# Fitting a nanobody to a pyridoxamine 5'-phosphate oxidase domain

The surface covered by this nanobody ran from a short, charged helix, through a loop bearing proline and leucine, and across neighbouring strands to a partly hydrophobic helix. It belonged to a pyridoxamine 5'-phosphate oxidase N-terminal domain-containing protein from Eubacteriales.

Target sequence: MKVLDEKVIDLLTKEPLWWLGTYSNEPNVVPVGFKEVAEDGTLIVGDVFLNHTLKNINENGKIVVTAGGSNGMVAYQIKGTAVHVTEGPYVEKYKKVAETMFKGQVSAKGALIITPEKVIVASPGPKNNMEM

Starting nanobody (VHH): QVKLQQSGGGLVQPGGSLRLSCAASESDYIPYLMGWYRQAPGNQRELVATINMFGTKRYADSVKGRFTISRDNAKNTVYLQMNNLEPGDTAVYYCNLYVRLTFTNWGEYWGQGTQVTVSS

In silico complex, binder last:
């Protein structure tokens, strides 16, 4: 089932940052720049500095990814479930890029594998809050 | 700041191949996204392929299996290998890159364009 259409994928790919919302006892929101849309439509986030996000995901698996607004007024909320992994090809790939970008001072500790479940328009206008 | 210089292109028969190159000058930043777009006369510019900083590639459906995007970060260069070219691939091809400059600031840069003509 295709949850993400091409215009959503295009926006997610071009945006410099995604914002990850999670919760347990309270909400938590963090920006991430180590991110991509995989070919099968899963969202991948490199774990360099995540802390409370990981705790929340470990408790309930729920996440929202928000992106948009850096190049126009279009934005989306992508709601889904996340799993944190500490090994595998995404982790190795993100370690290499993080080590290059931070000149060896920090690396990726893992990755989030996010399965999108619904997309909501988060833009001004009549389509705001519409599920796609 | 960042200037993109394209090379490659030209005239080729259907079924032929071409390789496009696009080099970025004077950039200390690794682009988080590089790509190729094309525009035929009377049409809007359309995505052909992208490659992110992790090497993950996306392709337009019309070119999947025929085109391959790649990047060489040491040379700040993105390539498009185009195989089994069809007349519908005739267009001006533009390279494009996105660079994060700061946490909240980024830049989008375009090459000058390279004509590709597929003609029997």
């Amino acid at each position: 089932m295709k949850v993400l259409d091409e215009k959503v994928i295009d926006l997610l790919t071009k945006e410099p940052l995604w914002w990850l919302g999670t919760y347990s006892n309270e909400p938590n929101v963090v920006p991430v720049g180590f991110k991509e849309v995989a070919e099968d439509g899963t969202l991948i986030v490199g774990d360099v500095f995540l802390n409370h996000t990981l705790k929340n995901i470990n408790e309930n698996g729920k996440i929202v990814v928000t992106a948009g607004g850096s190049n126009g007024m279009v934005a989306y909320q992508i709601k889904g479930t996340a799993v944190h992994v500490t090994e595998g090809p995404y982790v190795e790939k993100y370690k290499k890029v993080a080590e290059t970008m931070f000149k060896g001072q920090v690396s990726a500790k893992g990755a989030l594998i996010i399965t999108p479940e619904k997309v909501i328009v988060a833009s001004p206008g009549p389509k705001n809050n519409m599920e796609m | 700041q960042v200037k993109l210089q394209q090379s490659g292109g030209g005239l080729v028969q259907p079924g032929g191949s071409l390789r496009l190159s696009c080099a970025a000058s004077e950039s200390d930043y690794i682009p988080y996204l590089m790509g190729w777009y094309r525009q035929a006369p009377g049409n809007q510019r359309e995505l052909v392929a992208t490659i992110n900083m992790f090497g993950t590639k996306r392709y337009a459906d019309s070119v999947k299996g025929r085109f391959t995007i790649s990047r060489d970060n040491a040379k700040n260069t993105v390539y498009l290998q185009m195989n089994n070219l069809e007349p519908g691939d005739t267009a001006v091809y533009y390279c494009n890159l996105y660079v994060r400059l700061t946490f909240t600031n980024w830049g989008e840069y375009w090459g000058q364009g390279t004509q590709v003509t597929v003609s029997s």

All structures and binding effects described here were predicted by computer, not measured in a laboratory. Residues are numbered sequentially along each chain, without an antibody numbering scheme.

All three of the binder's recognition loops took part. CDR1 lay against target residues Thr13, Lys14 and Pro16, CDR2 stretched from target Glu6 to Val97, and CDR3 gathered around target Lys14, Pro16 and Leu17. A script chose the edits, making each mutant from the best design so far, called the template.

## CDR3 around target Lys14 and Pro16

The first mutant carried p.Arg100Lys, replacing a binder arginine that hydrogen-bonded to the backbone of target Pro16. If this edit was made, the prediction went, the binder would bind worse. The mutant could not be placed reliably on the target, so its contacts were unknown. Lysine kept the positive charge, which suggested that arginine's reach or hydrogen-bonding geometry had mattered.

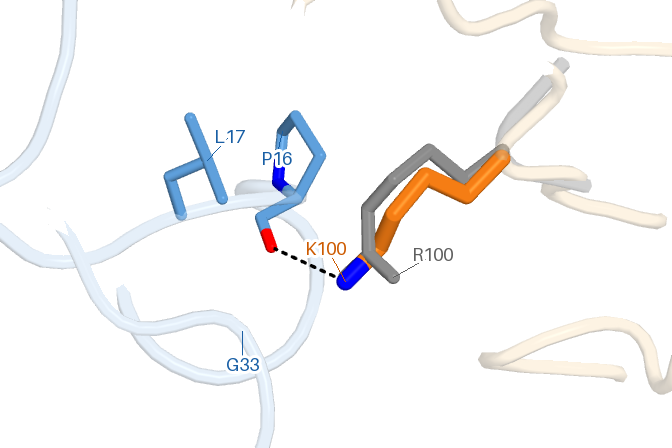
The p.Arg100Lys edit, with the old side chain in gray, the new one in orange, and target Pro16, Leu17 and Gly33 in blue. Only one of the repeated predictions is pictured each time, with dashes for its possible hydrogen bonds; some don't hold up in repeat predictions, and the text doesn't count them.

The edit p.Trp106His shrank a CDR3 side chain that rested against target Pro16 and Ser70. Judged against the template, this mutant's predicted hold was firmer, and it became the new template. Histidine kept the same partners, although binder Arg58 lost its contact with target Ile9. A smaller, more polar ring may have fitted more comfortably beside the serine.

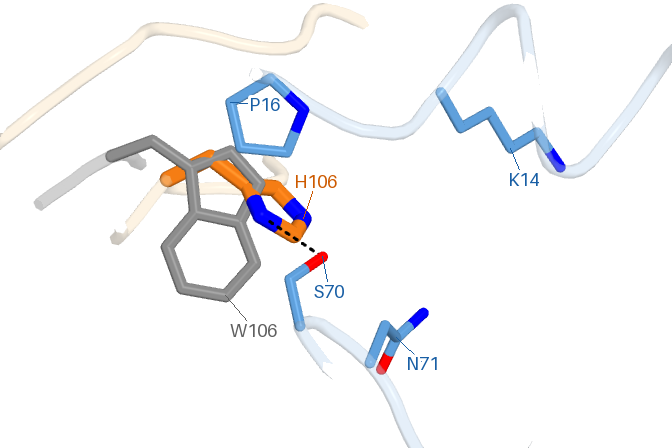
The p.Trp106His edit beside target Lys14, Pro16, Ser70 and Asn71.

Next, p.Tyr98Arg replaced a CDR3 tyrosine lying against target Lys14. The edit was predicted to make a better binder and was carried forward. Arginine also lay against Lys14, and binder Arg58 regained target Ile9. Bringing positive charges together is usually costly, and the contacts did not clearly explain the gain. Perhaps arginine could run alongside the lysine's hydrocarbon stem while its tip stayed hydrated.

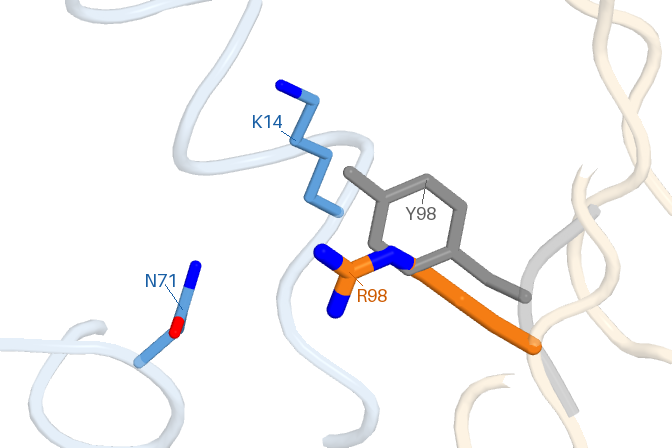
The p.Tyr98Arg edit with target Lys14 and Asn71.

## CDR1 and CDR3 where the target helix meets the loop

One mutant combined p.Ile30Asp and p.Tyr32Trp in CDR1. The isoleucine had grazed target Met101, while the tyrosine hydrogen-bonded to the backbone of target Lys14 and leaned on Glu15 and Pro16. With both edits made, the binder was expected to bind worse. Aspartate found no lasting partner, and tryptophan covered target Lys14 through Pro16 without the hydrogen bond. Losing that bond or putting a charge near methionine could each have been responsible.

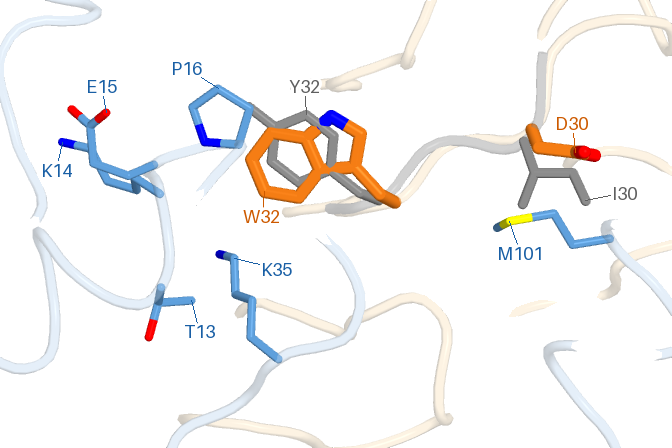
The p.Ile30Asp and p.Tyr32Trp edits near target Lys14, Glu15, Pro16 and Met101.

With p.Arg98Ile, the binder arginine alongside target Lys14 gave way to a short, branched hydrocarbon. The modelled hold was far looser than the template's. Isoleucine still touched Lys14, but binder Tyr32 traded its bond to that residue's backbone for one to target Lys35. In CDR2, Met53 lost target Phe34, Phe54 lost target Glu36, and Arg58 picked up target Asp10. Such scattered changes suggested that the binder had shifted on the surface.

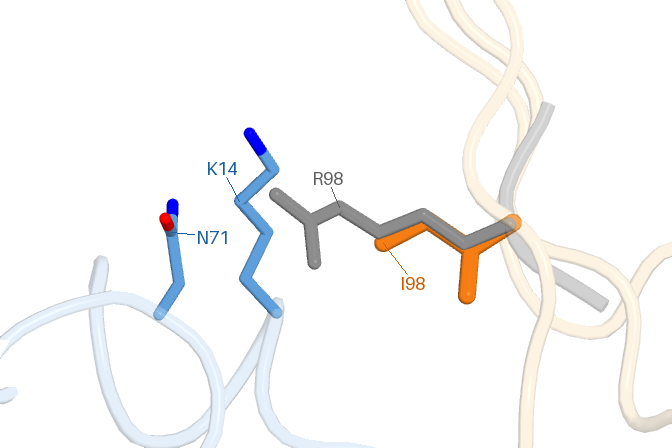
The p.Arg98Ile edit next to target Lys14 and Asn71.

The edit p.His106Phe exchanged the binder ring on target Pro16 and Ser70 for a nonpolar one. It was predicted to leave binding about unchanged, and the template kept histidine. Phenylalanine touched the same residues, while binder Arg98 gained a hydrogen bond to the backbone of target Lys14. Ring size therefore seemed more important here than polarity.

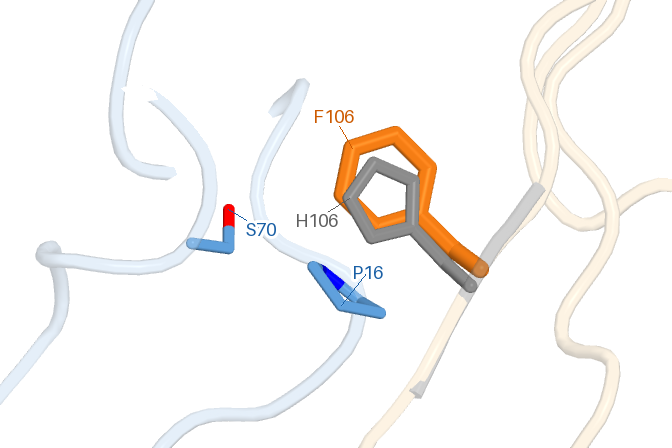
The p.His106Phe edit with target Pro16 and Ser70.

Another mutant paired p.Leu33Tyr in CDR1 with p.Phe103Ser in CDR3. The leucine had sat against target Thr13 and Lys14, and the phenylalanine against target Pro31. If both were replaced, the computed binding became far worse. Tyrosine kept leucine's partners, but serine only brushed target Leu17. Added hydrogen bonds from binder Tyr37 and Arg98 to target Lys14 did not compensate. Lost aromatic packing was a plausible cause, though crowding by the tyrosine could not be excluded.

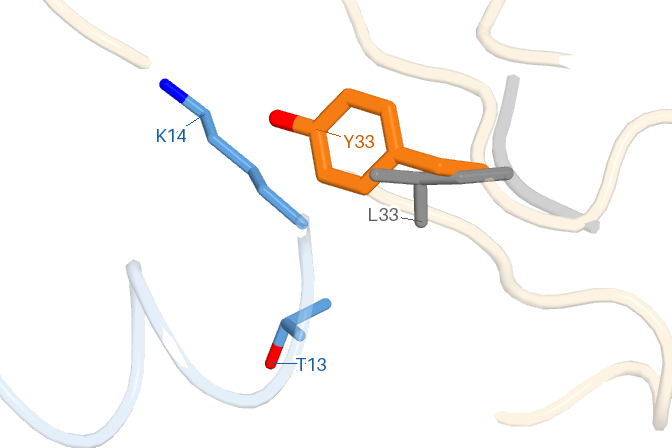
The p.Leu33Tyr edit beside target Thr13 and Lys14.

## The edges near target Glu6, Leu17 and Ser70

In CDR2, p.Arg58Leu removed an arginine that formed a salt bridge with target Glu6 and touched Ile9. Compared with the template, the mutant had a looser predicted grip. Leucine made no persistent contact with the target. It could not pair with the acid, and was probably too short to use the hydrophobic surface nearby.

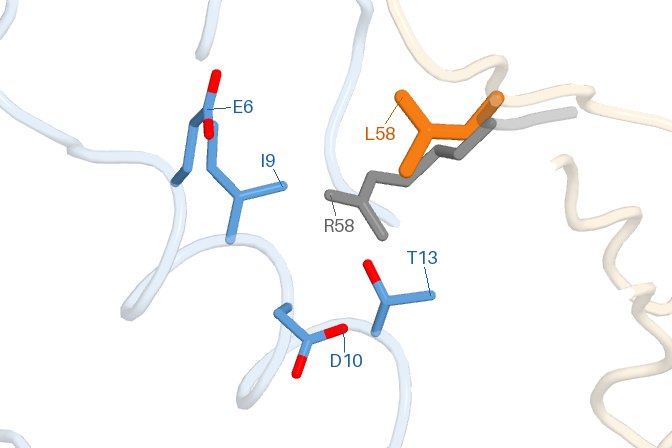
The p.Arg58Leu edit with target Glu6, Ile9, Asp10 and Thr13.

The edit p.Thr104Glu changed a CDR3 threonine that had no regular partner on the target. It was predicted to yield a poorer binder. Glutamate found no partner either, while binder Met53 and Arg58 lost their packing against target Phe34 and Ile9, respectively. Local contacts offered no explanation, although the loop's shape or charge may have mattered indirectly.

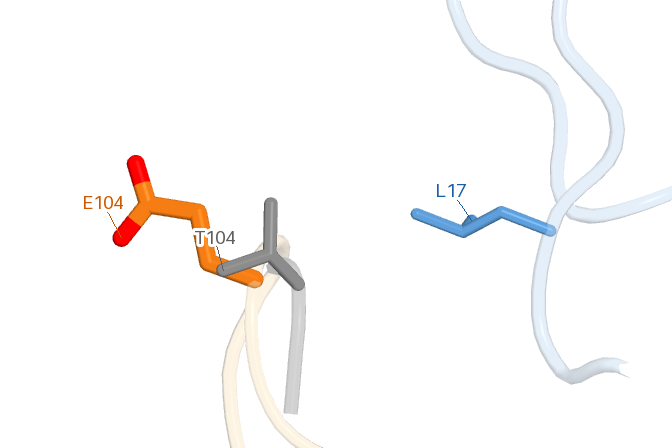
The p.Thr104Glu edit and target Leu17.

With p.His106Arg, a long, charged chain replaced the binder ring resting on target Pro16 and Ser70. Once this edit was made, the nanobody was expected to bind worse. Arginine retained those contacts and even hydrogen-bonded to Ser70, while binder Arg58 slipped off target Ile9. The new bond may not have repaid the cost of immobilizing a flexible side chain.

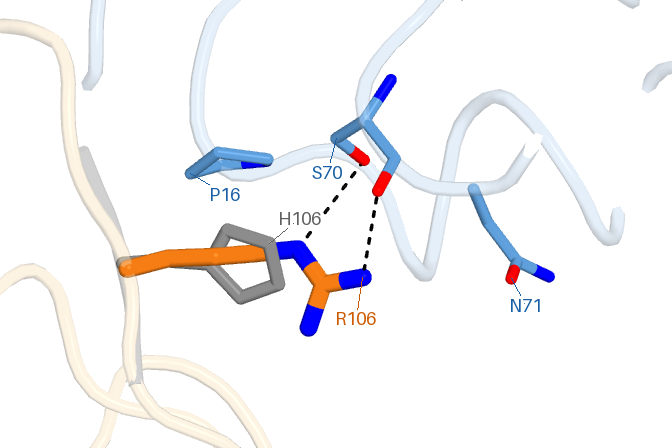
The p.His106Arg edit near target Pro16, Ser70 and Asn71.

## The aromatic contacts of CDR2 and CDR1

The edits p.Phe54Arg and p.Arg58Asn came together in CDR2. The phenylalanine had nestled among target Phe34, Glu36, Lys93, Tyr94 and Val97, and the arginine had paired with target Glu6 and touched Ile9. Set against the template, the computed hold was far looser, and no dependable binding arrangement emerged. The mutant probably sacrificed both ring packing and a salt bridge, but their shares of the loss could not be separated.

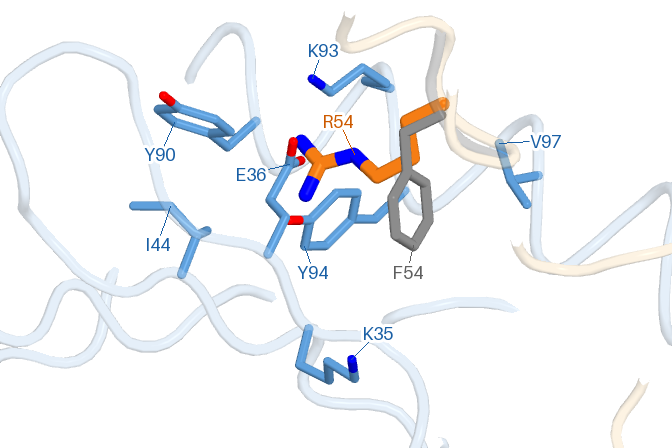
The p.Phe54Arg edit, with the mutant overlaid on the earlier design's pose, among target Glu36, Lys93, Tyr94 and Val97.

In CDR1, p.Tyr32Gln replaced the tyrosine that bonded to the backbone of target Lys14 and lay over Glu15 and Pro16. This was predicted to leave a far poorer binder. Glutamine touched target Pro16 and bonded to its backbone instead, while binder Met53 lost target Phe34. A flexible amide apparently could not replace a ring that both covered the loop and positioned a hydroxyl.

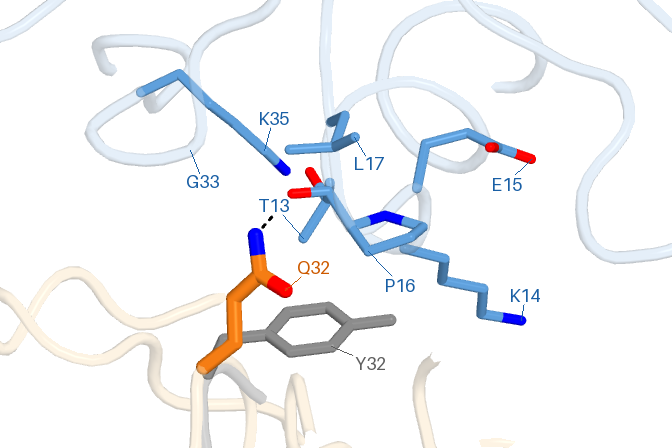
The p.Tyr32Gln edit beside target Lys14, Glu15, Pro16 and Leu17.

The edit p.Phe54Asn changed only the binder ring seated among target Phe34, Glu36, Lys93, Tyr94 and Val97. With it in place, the binder was predicted to bind far worse, and its position on the target was again uncertain. This time binder Arg58 was intact, so replacing the ring was enough to cause a large loss. The pocket's aromatic and aliphatic walls likely needed a bulky, nonpolar occupant.

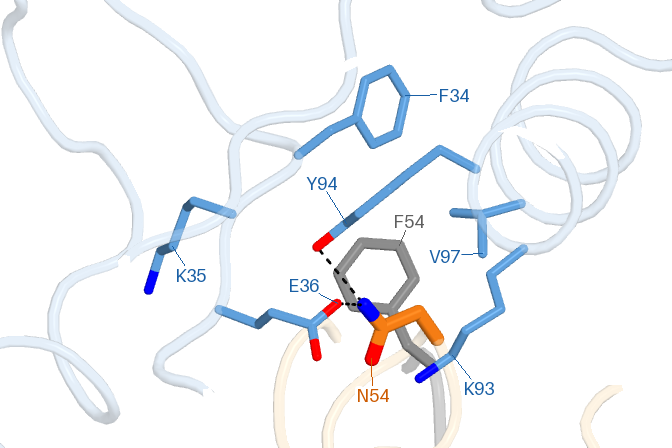
The p.Phe54Asn edit among target Phe34, Glu36, Lys93, Tyr94 and Val97.

## CDR3 along target Lys14 to Leu17

With p.Arg98Gln, a neutral amide replaced the binder arginine beside target Lys14. The mutant's modelled grip was looser than the template's. Glutamine only skimmed target Lys14 and Asn71, so any relief from charge repulsion seemed to be outweighed by lost contact.

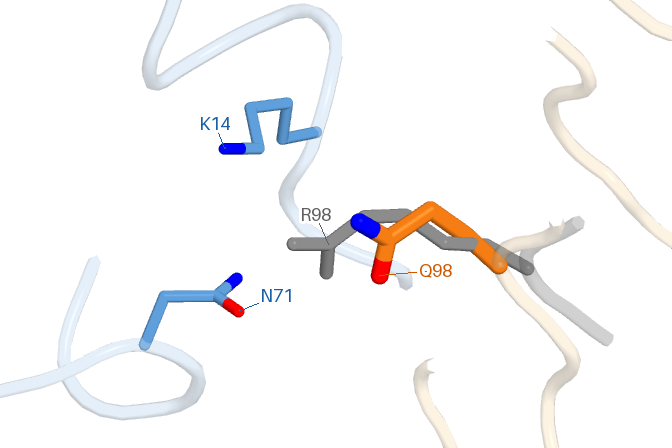
The p.Arg98Gln edit with target Lys14 and Asn71.

The next mutant joined p.Arg100Trp with p.Leu101Phe. In this template the arginine rested on target Pro16 and Leu17, while the leucine had no stable target contact. Together, the edits were predicted to make a better binder, and both entered the template.

Tryptophan hydrogen-bonded to the backbone of target Pro16 and pressed against target Gly33 and Phe102. Binder Ile30 and Met53 also gained contact with target Phe102, and binder Phe103 with target Leu17. Tryptophan offers a hydrogen-bond donor on a broad, rigid surface that lysine lacks, and it may have drawn a hydrophobic cluster together. Binder Phe101 made no lasting target contact but could have shaped the loop, so neither edit could be credited alone.

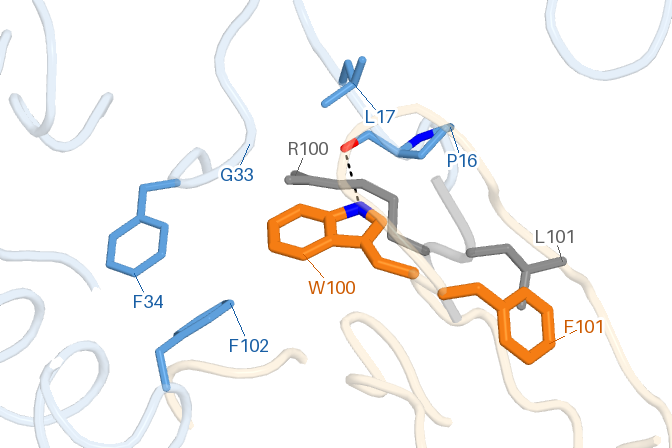
The p.Arg100Trp and p.Leu101Phe edits with target Pro16, Leu17, Gly33, Phe34 and Phe102.

The edit p.Arg98Lys replaced a binder arginine that now lay against target Lys14 and bonded to its backbone, with their positive charges close together. If lysine took its place, predicted binding was worse. The packing survived, but the hydrogen bond did not. Arginine's length and flat, hydrogen-bonding tip appeared to offer something that charge alone could not.

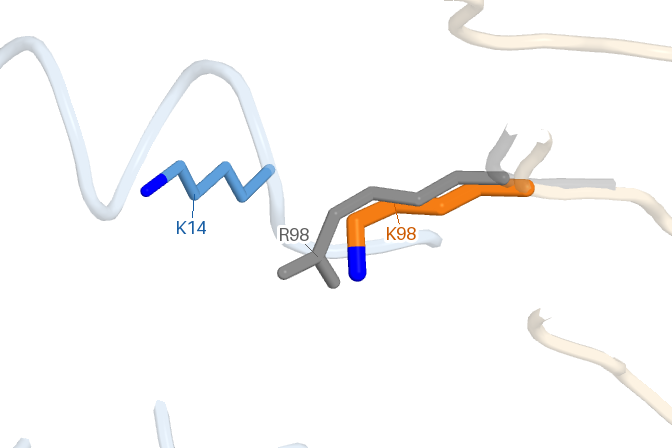
The p.Arg98Lys edit beside target Lys14.

With p.His106Val, a small, branched side chain replaced the binder histidine, which by now touched target Pro16 and Leu17. Judged against the template, the predicted hold was looser. Valine reached only Pro16, although binder Trp100 added packing against that same proline. The result fitted a preference for a modestly sized, flat ring at this position.

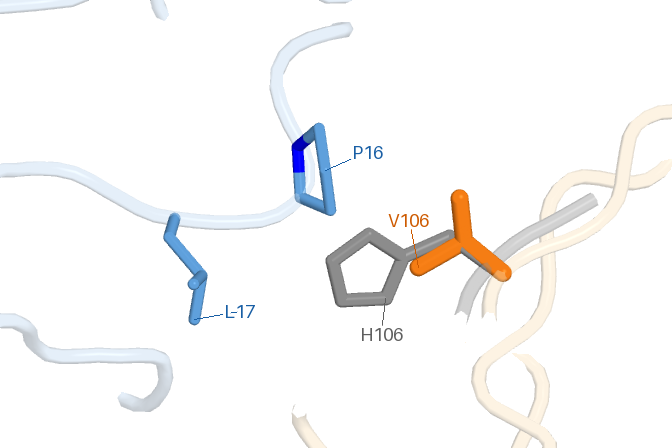
The p.His106Val edit with target Pro16 and Leu17.

## The whole interface

The best design carried p.Tyr98Arg, p.Arg100Trp, p.Leu101Phe and p.Trp106His, all in CDR3. It was predicted to bind far better than the starting nanobody, and its interface was modelled with confidence.

Final sequence: QVKLQQSGGGLVQPGGSLRLSCAASESDYIPYLMGWYRQAPGNQRELVATINMFGTKRYADSVKGRFTISRDNAKNTVYLQMNNLEPGDTAVYYCNLRVWFTFTNHGEYWGQGTQVTVSS

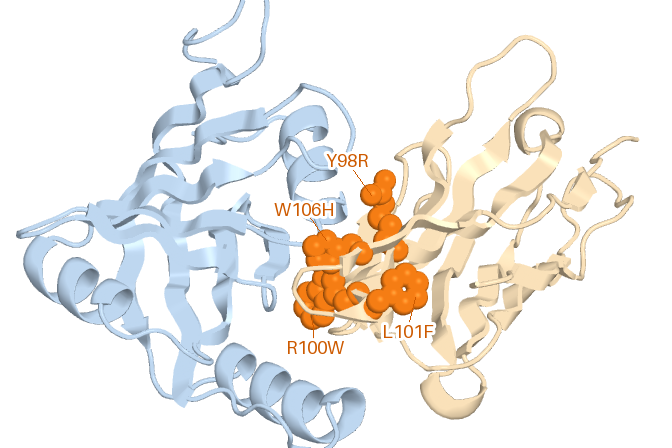
The final complex, with the target in pale blue, the binder in pale orange, and side chains that differ from the start as orange spheres.

The predictions favored a binder with aromatic anchors: Phe54 in the pocket around target Phe34, Tyr94 and Val97, and Tyr32 over the target loop, bonded to the backbone of Lys14. They also favored arginine at binder position 58, which in the final design formed salt bridges with target Glu6 and Asp10, and at position 98, where it outperformed tyrosine, isoleucine, glutamine and lysine.

Elsewhere in the binder, position 106 did best with a compact ring, either histidine or phenylalanine. Trp100 with Phe101 was favored as a pair, with the tryptophan spanning target Pro16 and Phe102. Keeping the binder's hydrophobic Leu33 and Phe103 was likewise supported only as a pair.

The predictions argued against trading the aromatic anchors for flexible polar side chains, shortening either arginine, or placing glutamate at binder position 104. An added hydrogen bond was no guarantee of improvement, and on this surface the models favored such bonds when they came with well-fitted packing.